# Substitutions in a minibinder against a 4-vinyl reductase domain protein

The starting design is a 63-residue, three-helix minibinder directed at a 4-vinyl reductase (4VR) domain-containing protein from Gemmatimonadota.

Starting binder: MIKFLKKLINNEEASKESYEIFLEVYERAKKELDDDDDDDDDDFDLADFLYQFIAMMMHQLKR

Target: MNTIAAPARFLQVPASLLASVRTAVVGDREPMEAVTVLRQLGYELGEEVYGALQERVQRDFAGVSWAHLDPAEFWRAAASFFSDRGWGTLEFRDLHPAVGALELAGWVEAEAGGGPRGSHLSTGLFTALLERLAGGGMAVMEVPSGTADRTRLLFGRGDVLGQVYEGIRTGQPVEAALAAL

The predicted pose of the binder on its target:
């Protein structure tokens, strides 16, 4: 029998399990509660992901600390990490100096269906990851991507994302909301 | 990367002034939960966007 306590184990599972888990977790919850639960579960997963990603980066960039990676180097490693695990394609975009932007393609949560629309588990995951990296609060928000097969996340200071939220809520495209910052 | 992220979040003292902005935007979002027709994007639902924003704000306010 394999030991249950084997450290740092990861499972390889069908992507459809994500849809089943989302459906089960959401249950009969009201939409606001469902979004909250999904983000909370993602946040807890993101804390585990941080450790695994840190080990990957330390291995791939032996002798280089986190502080020496620029955003392009870091997100290239993170993109490989998530792609290797079947999450999809991830790309960092420099859309505005006050935010970070992630473009996700073929993203497993976006394709999973079930529950409230939006990649709420993923936004929680990246919130935890980015807060651990930054050592402080980091807001993460999904915004319109312009195409159905893409997911776009913004991250940054909460008040900045609040301004972007207001622009989008009142009908501005994402690009205009960012330009108004 | 870490330097980039810290630049984005600035410092906690600015967060006190931003906290009032957070609350103002948050209260407006709760008041303006909207069933209107500006939800015509296939991938976008203003109600879900509102729920997400509120959840995001709740997390940030707890920190």
């Amino acid at each position: 029998m394999n030991t249950i306590a084997a450290p740092a184990r990861f499972l390889q599972v069908p992507a459809s399990l994500l849809a089943s888990v989302r459906t089960a977790v959401v249950g009969d919850r009201e939409p606001m509660e469902a979004v909250t639960v999904l983000r909370q579960l993602g946040y807890e997963l993101g804390e585990e992901v941080y450790g695994a990603l840190q080990e990957r980066v330390q291995r791939d960039f032996a002798g280089v600390s986190w502080a020496h990676l620029d955003p392009a180097e870091f997100w290239r490693a993170a993109a490989s990490f998530f792609s290797d695990r079947g999450w999809g394609t991830l790309e960092f975009r420099d859309l505005h100096p006050a935010v970070g932007a992630l473009e996700l393609a073929g993203w497993v949560e976006a394709e999973a269906g079930g529950g409230p629309r939006g990649s709420h588990l993923s936004t929680g995951l990246f919130t935890a990851l980015l807060e651990r990296l930054a050592g402080g609060g980091m807001a993460v928000m999904e915004v319109p991507s312009g195409t159905a097969d893409r997911t776009r996340l913004l991250f940054g200071r909460g008040d900045v994302l609040g301004q972007v939220y207001e622009g989008i809520r009142t009908g501005q495209p994402v690009e205009a909301a960012l330009a108004a910052l | 990367m870490i330097k980039f992220l810290k630049k984005l979040i600035n410092n906690e003292e600015a967060s006190k002034e931003s906290y009032e902005i957070f609350l103002e935007v948050y209260e407006r979002a709760k008041k303006e939960l909207d069933d209107d027709d500006d939800d015509d994007d296939d991938d976008f639902d203003l109600a879900d966007f509102l729920y997400q924003f509120i959840a995001m704000m709740m997390h940030q306010l707890k920190r």

Binder helix 1 lies against a hydrophobic target surface that includes P71, F92, L133 and F155. Helix 2 follows the target helix bearing D159, Y165 and R169, while helix 3 crosses the target's A139–E142 strand and reaches its M32 and E131.

All structures and outcomes here come from computational prediction, not from experiment. Substitutions are always in the binder, and each mutant is built on the running best, initially the starting design.

## 1. F53Y and R63Y

Binder F53 rests against target G162 and Y165, and R63 forms a salt bridge with target E131. For this mutant, the interface is predicted to bind worse. No reliable pose emerges, so new contacts cannot be assigned. Losing the charge pair or crowding a hydroxyl against the target helix could be responsible. Neither substitution is kept.

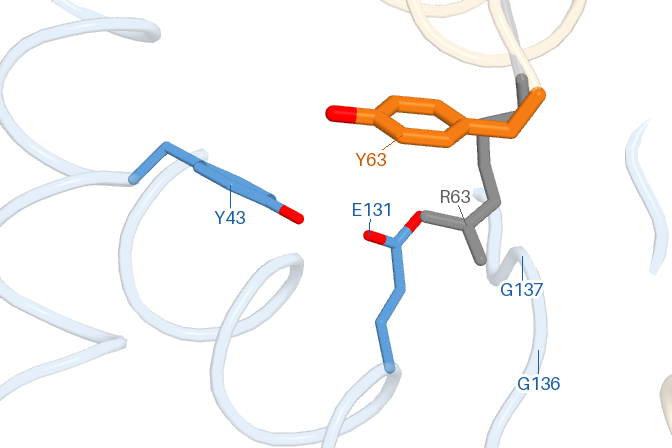
R63Y near target Y43, E131, G136 and G137, with the old side chain gray, the new one orange and target residues blue. In every panel, a dashed line is a polar contact in that particular model; the text counts only contacts that most of the models share.

## 2. I2L and D48M

Binder I2 grazes target A67 and L133, while D48 hydrogen-bonds to the backbone of target R117. Judged against the running best, the pair confers improved predicted binding. L2 settles against target W66, A67 and A134, with a backbone hydrogen bond to A67, and M48 lies along target P116 and R117. Added nonpolar contact at either site could explain the gain. Both are carried forward.

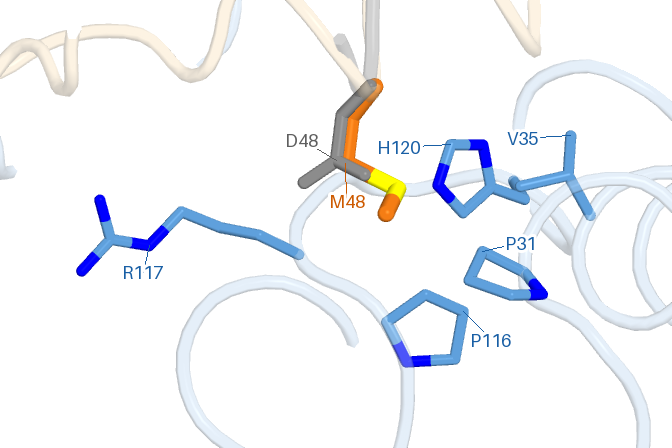
D48M amid target P31, V35, P116, R117 and H120.

## 3. F22A and Q52S

Binder F22 contacts target G158 and D159. Q52 contacts target M141 and E142, hydrogen-bonding to the latter's backbone. The mutant probably binds more strongly, according to the prediction. A22 still touches D159, S52 preserves the hydrogen bond, and binder V25 and F49 now reach target Y165 and V143, respectively. Smaller side chains may let the helices seat more closely. Both are kept.

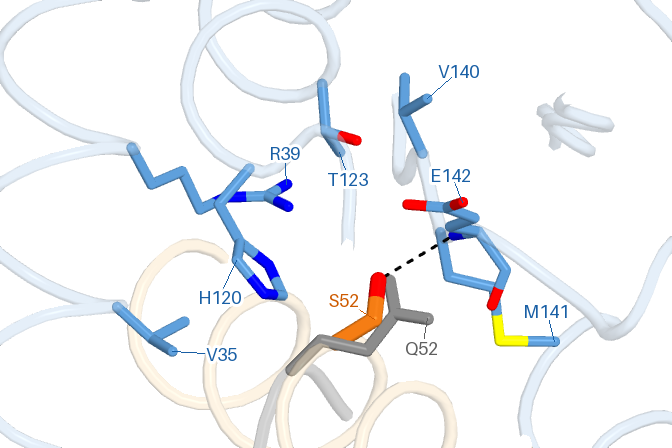
Q52S amid target V35, R39, H120, T123 and V140–E142.

## 4. F4Y

Binder F4 sits among target P71, F92 and F155. With F4Y applied, binding is predicted to go up. Y4 keeps the same partners, while binder L8 gains target M138 and binder M56 gains target G158. No hydrogen bond appears for the hydroxyl, so the local contacts leave the gain unexplained. Y4 joins the running best.

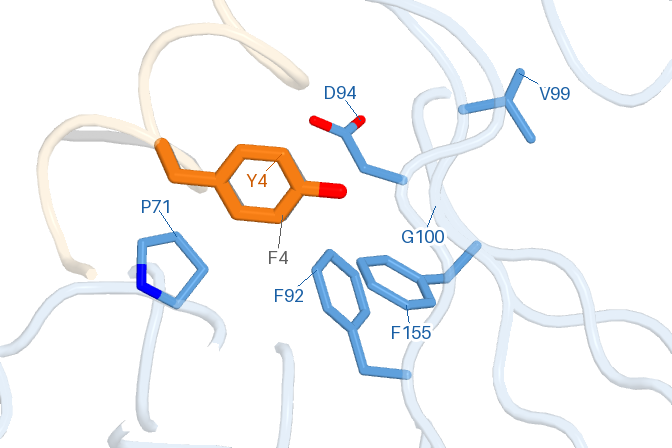
F4Y amid target P71, F92, D94, V99, G100 and F155.

## 5. Y4F and S15M

Binder Y4 lies against target P71, F92 and F155, and S15 only brushes target R157 and D159. For this mutant, the interface is predicted to bind far worse. F4 retains the ring's contacts, and M15 scarcely reaches D159. Undoing F4Y presumably contributes, but the contacts do not account for so large a drop. Both are discarded.

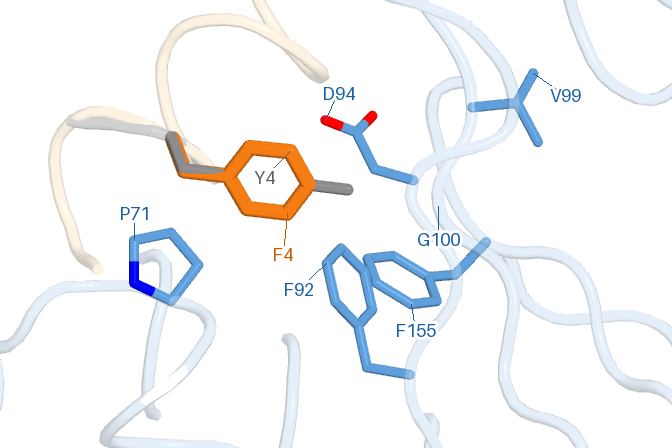
Y4F amid target P71, F92, D94, V99, G100 and F155.

## 6. F53L and I54M

Binder F53 now touches target M141, G162 and Y165, and I54 touches target M32. Against the running best, the pair confers greatly diminished predicted binding. M54 still meets M32, but L53 loses G162, and binder helix 2 loses contacts with target D159 and E166. A flat ring may fit over the glycine better than a branched chain does, although I54M could share responsibility. Neither is kept.

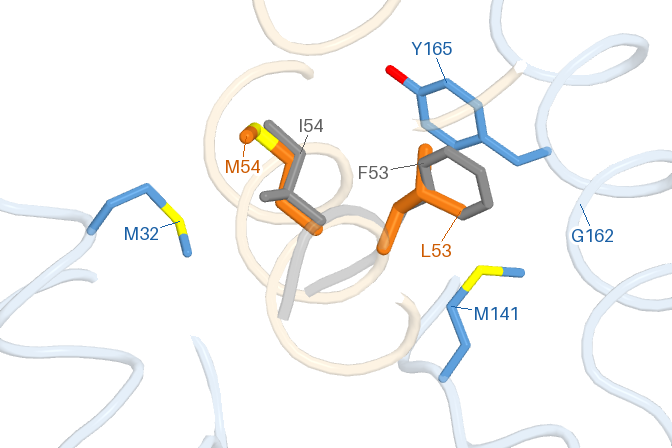
F53L and I54M with target M32, M141, G162 and Y165.

## 7. M1A and L2Q

Binder M1 nestles among target W66, P71, F74 and W75, and L2 meets target W66, A67 and A134. The modelled mutant probably binds less strongly. Of that aromatic cluster, A1 reaches only F74. Q2 hydrogen-bonds to the backbone of target L133 but loses W66 and A134. The new bond apparently cannot offset the lost hydrophobic contact, and the running best stands.

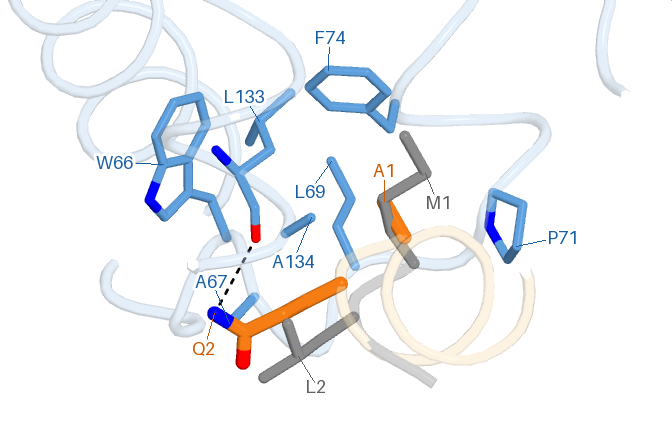
M1A and L2Q with target W66, A67, L69, P71, F74, L133 and A134.

## 8. F44D and L46D

Binder F44 by now only skims target R117, and L46 has no persistent target partner. If both become aspartate, binding is expected to go up. Neither forms a new contact, so the interface offers no direct explanation. Removing little-used hydrophobic groups, or adding negative charge near R117 and the start of binder helix 3, may help. Both are carried forward.

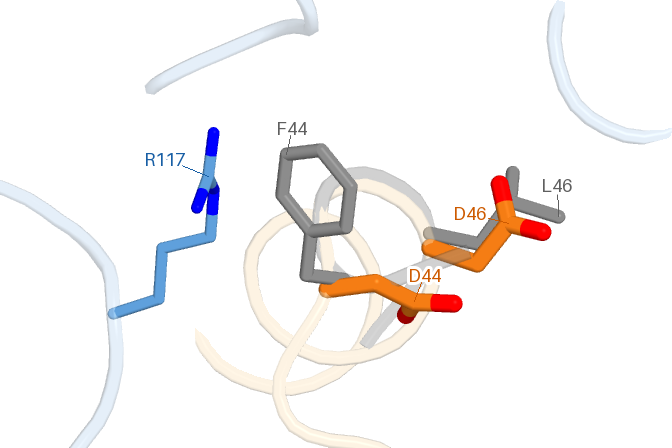
L46D and F44D with target R117.

## 9. V25A

Binder V25 leans on target Y165 and E166. For the V25A mutant, the interface is predicted to bind about the same. A25 retains only E166. Binder I21 and A22 gain contacts along that target helix, while the salt bridge from binder E32 to target R169 is lost. These changes may roughly cancel, and V25 stays.

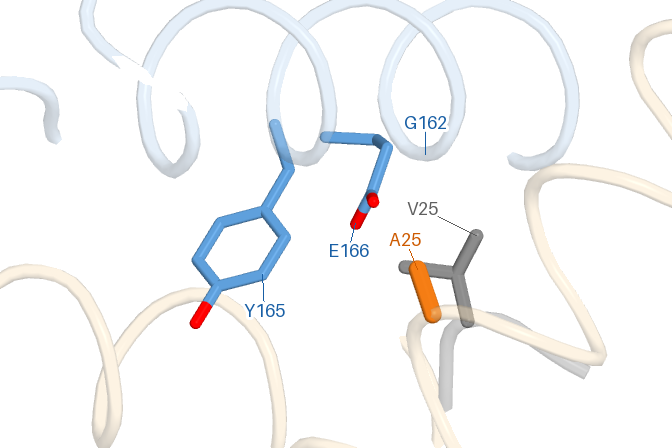
V25A beside target G162, Y165 and E166.

## 10. Y51Q and M56A

Binder Y51 covers target P31, M32 and V35, and M56 lies across target A139–M141 and L161. Relative to the running best, the pair confers diminished predicted binding. Q51 loses P31, and A56 is left with glancing contacts. Both remove nonpolar surface from helix 3, so either could cause the decline. Neither is retained.

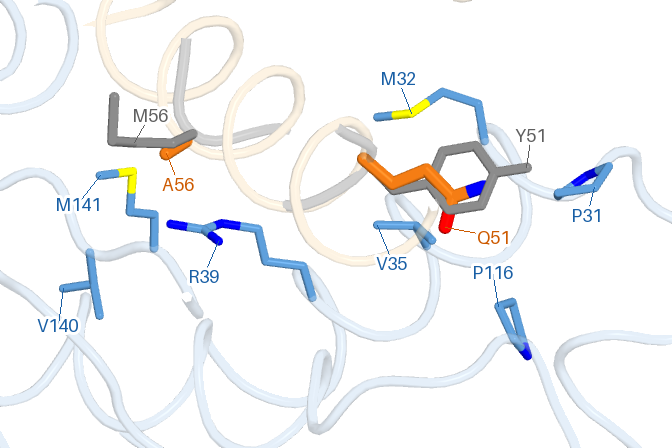
Y51Q and M56A with target P31, M32, V35, R39, P116, V140 and M141.

## 11. A55K

Binder A55 makes faint contact with target M32, V35 and R39. The A55K mutant is predicted to bind less strongly. K55 presses against target M32, T36 and R39 and hydrogen-bonds to T36. Confining a lysine beside an arginine may cost more than the added contacts return. A55 stays.

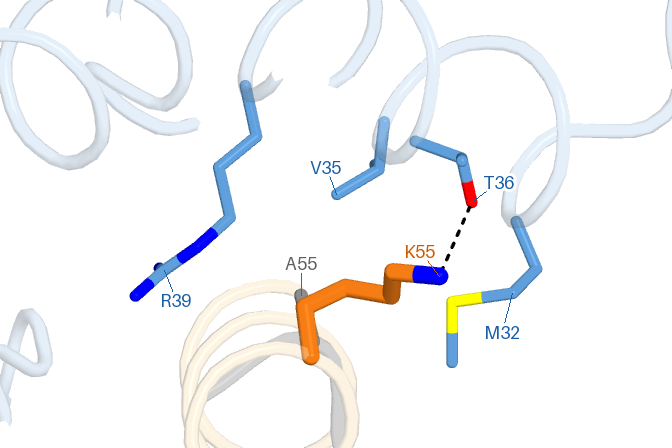
A55K amid target M32, V35, T36 and R39.

## 12. E17F and M56A

Binder E17 has no lasting target contact, whereas M56 spans target A139–M141 and L161. With these substitutions, binding is expected to go down. F17 reaches target D159, but A56 again largely withdraws from the strand. M56A is shared with mutant 10, which makes the missing methionine the likelier cause. Both are discarded.

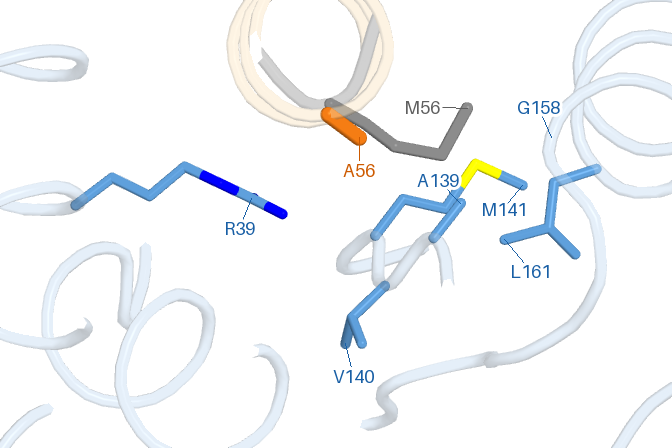
M56A amid target R39, A139–M141, G158 and L161.

## 13. K7R and E17F

Binder K7 touches target P97, and E17 lacks a stable partner. For this mutant, the interface is predicted to bind much as before. R7 adds a salt bridge to target D94 and a hydrogen bond to the P97 backbone, while F17 meets target G162, Q163 and E166. Binder S18 loses target D159, perhaps offsetting these gains. The running best is unchanged.

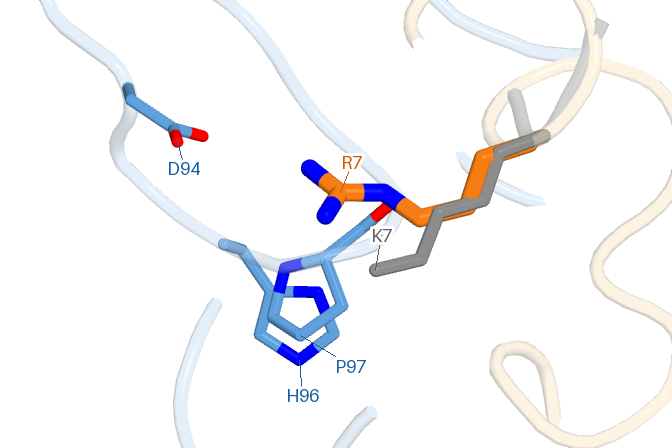
K7R near target D94, H96 and P97.

## 14. N11G and E17F

The backbone of binder N11 hydrogen-bonds to target R157, while E17 holds no steady contact. Judged against the running best, the pair confers essentially no change in predicted binding. G11 lets go, but the backbones of binder A14 and F17 take up R157, and F17 meets target D159, V160, Q163 and L181. This stretch of the binder seems able to trade contacts without net benefit. Neither is kept.

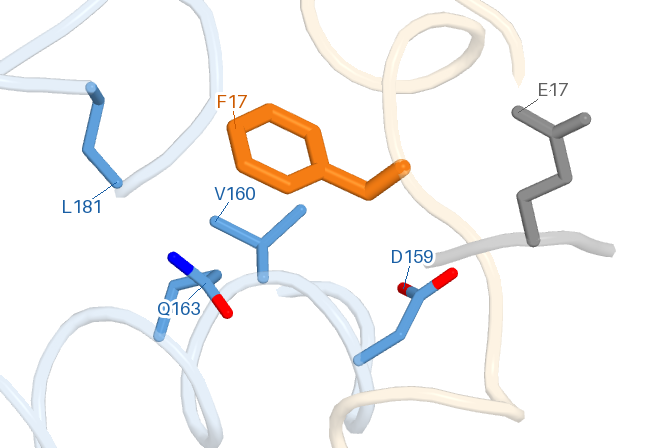
E17F, with the old binder overlaid on the new pose, near target D159, V160, Q163 and L181.

## 15. A29I and D44Q

Binder A29 lightly touches target Y165, and D44 lightly touches target R117. The modelled mutant probably binds much less strongly. Q44 hydrogen-bonds to R117, but I29 finds no stable partner, and binder helix 2 loses contacts with target D159 and E166. The bulkier isoleucine may displace that helix, though the lost charge at position 44 could also matter. Both are rejected.

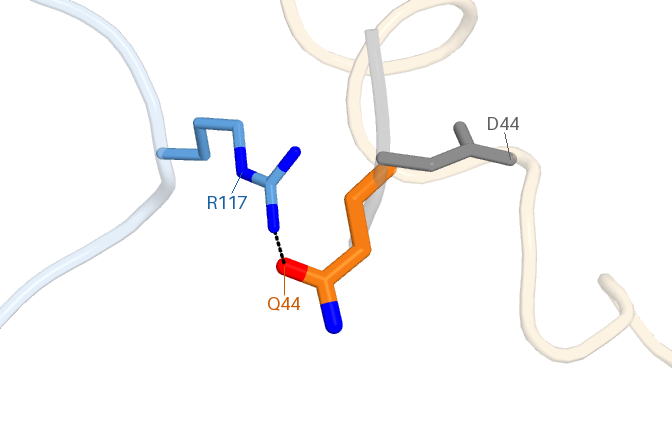
D44Q beside target R117.

## 16. M48K and F53I

Binder M48 lies against target R117 and E142, and F53 against target G162 and Y165. If both substitutions are applied, binding is predicted to fall sharply. K48 forms a salt bridge with E142 but sits close to the like-charged R117. I53 loses G162, as L53 did. Repulsion and loss of the ring are both plausible causes, and neither substitution is kept.

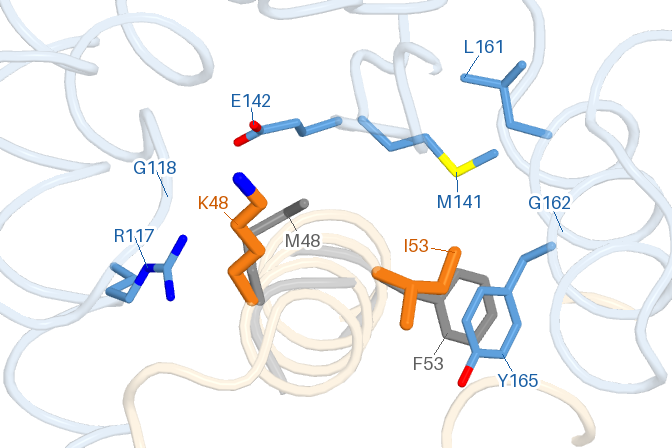
M48K and F53I with target R117, G118, M141, E142, L161, G162 and Y165.

## 17. D45T and M56W

Binder D45 forms a salt bridge with target R117 and touches target P144, while M56 covers target A139–M141 and L161. For this mutant, the interface is predicted to bind far worse. The complex cannot be modelled with confidence. Threonine removes the charge, and tryptophan may overfill a site suited to flexible methionine, but their effects cannot be separated. Both are discarded.

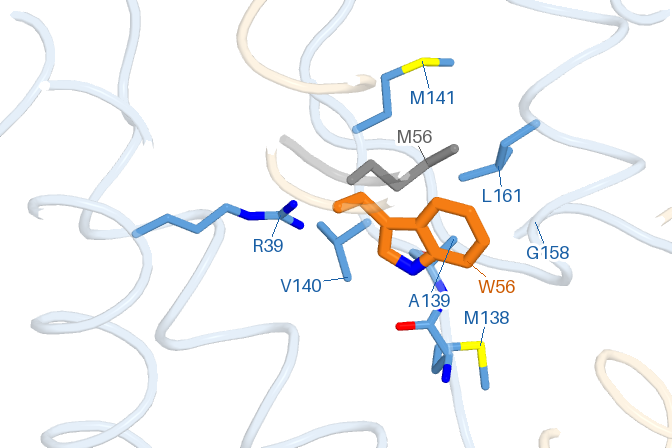
M56W amid target R39, M138–M141, G158 and L161.

## 18. Y4R and I54V

Binder Y4 contacts target P71, F92 and F155, and I54 contacts target M32. Compared with the running best, the pair confers diminished predicted binding. V54 keeps M32. R4 trades the hydrophobic patch for a salt bridge with target D94 and hydrogen bonds to the target backbone at H96 and P97. Binder M1 and L2 also lose their backbone bonds to target A67. These polar gains probably replace the ring poorly, and neither substitution is kept.

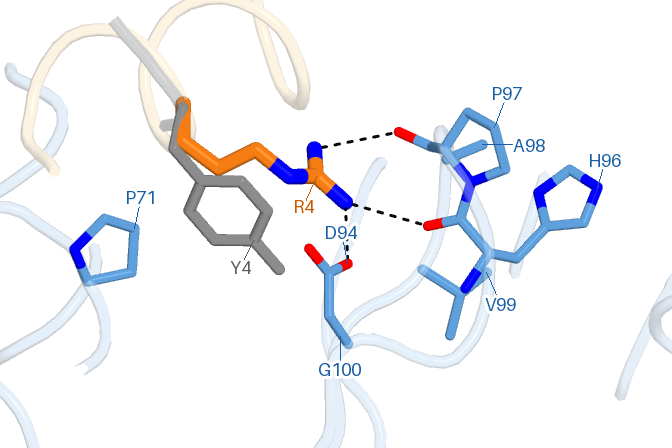
Y4R amid target P71, D94 and H96–G100.

## The best design and what the predictions favor

Mutant 8 is the best overall, carrying I2L, F4Y, F22A, F44D, L46D, D48M and Q52S. It has a confidently modelled interface and is predicted to bind far better than the starting design.

Final binder: MLKYLKKLINNEEASKESYEIALEVYERAKKELDDDDDDDDDDDDDAMFLYSFIAMMMHQLKR

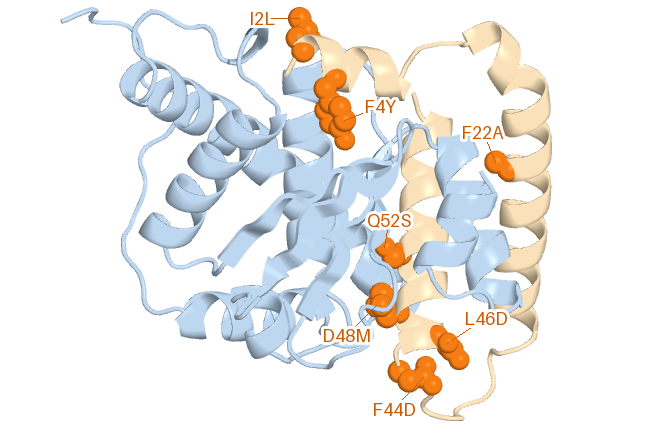
The final complex, with the target pale blue, the binder pale orange and side chains that differ from the start as orange spheres.

The predictions favor a hydrophobic binder N terminus: M1 and L2 around target W66, a ring at position 4 against target F92 and F155, preferably tyrosine, and L5 and L8 alongside. On helix 3, they favor aromatic F49 and F53 against target Y165, Y51 over target P31, and flexible M56 across the target strand. Small side chains appear to suit binder positions 22, 29, 52 and 55. Methionine at 48, acidic residues at 44–46 near target R117, and R63 opposite target E131 complete the preferred arrangement.

The changes to avoid are removing the large nonpolar side chains that contact the target, overfilling position 56, and placing lysine beside target R39 or R117. Extra contacts from binder positions 7 and 17 bring no predicted benefit. Only F4Y, V25A and A55K are tested alone, so the other preferences remain inferences from paired substitutions and modelled contacts.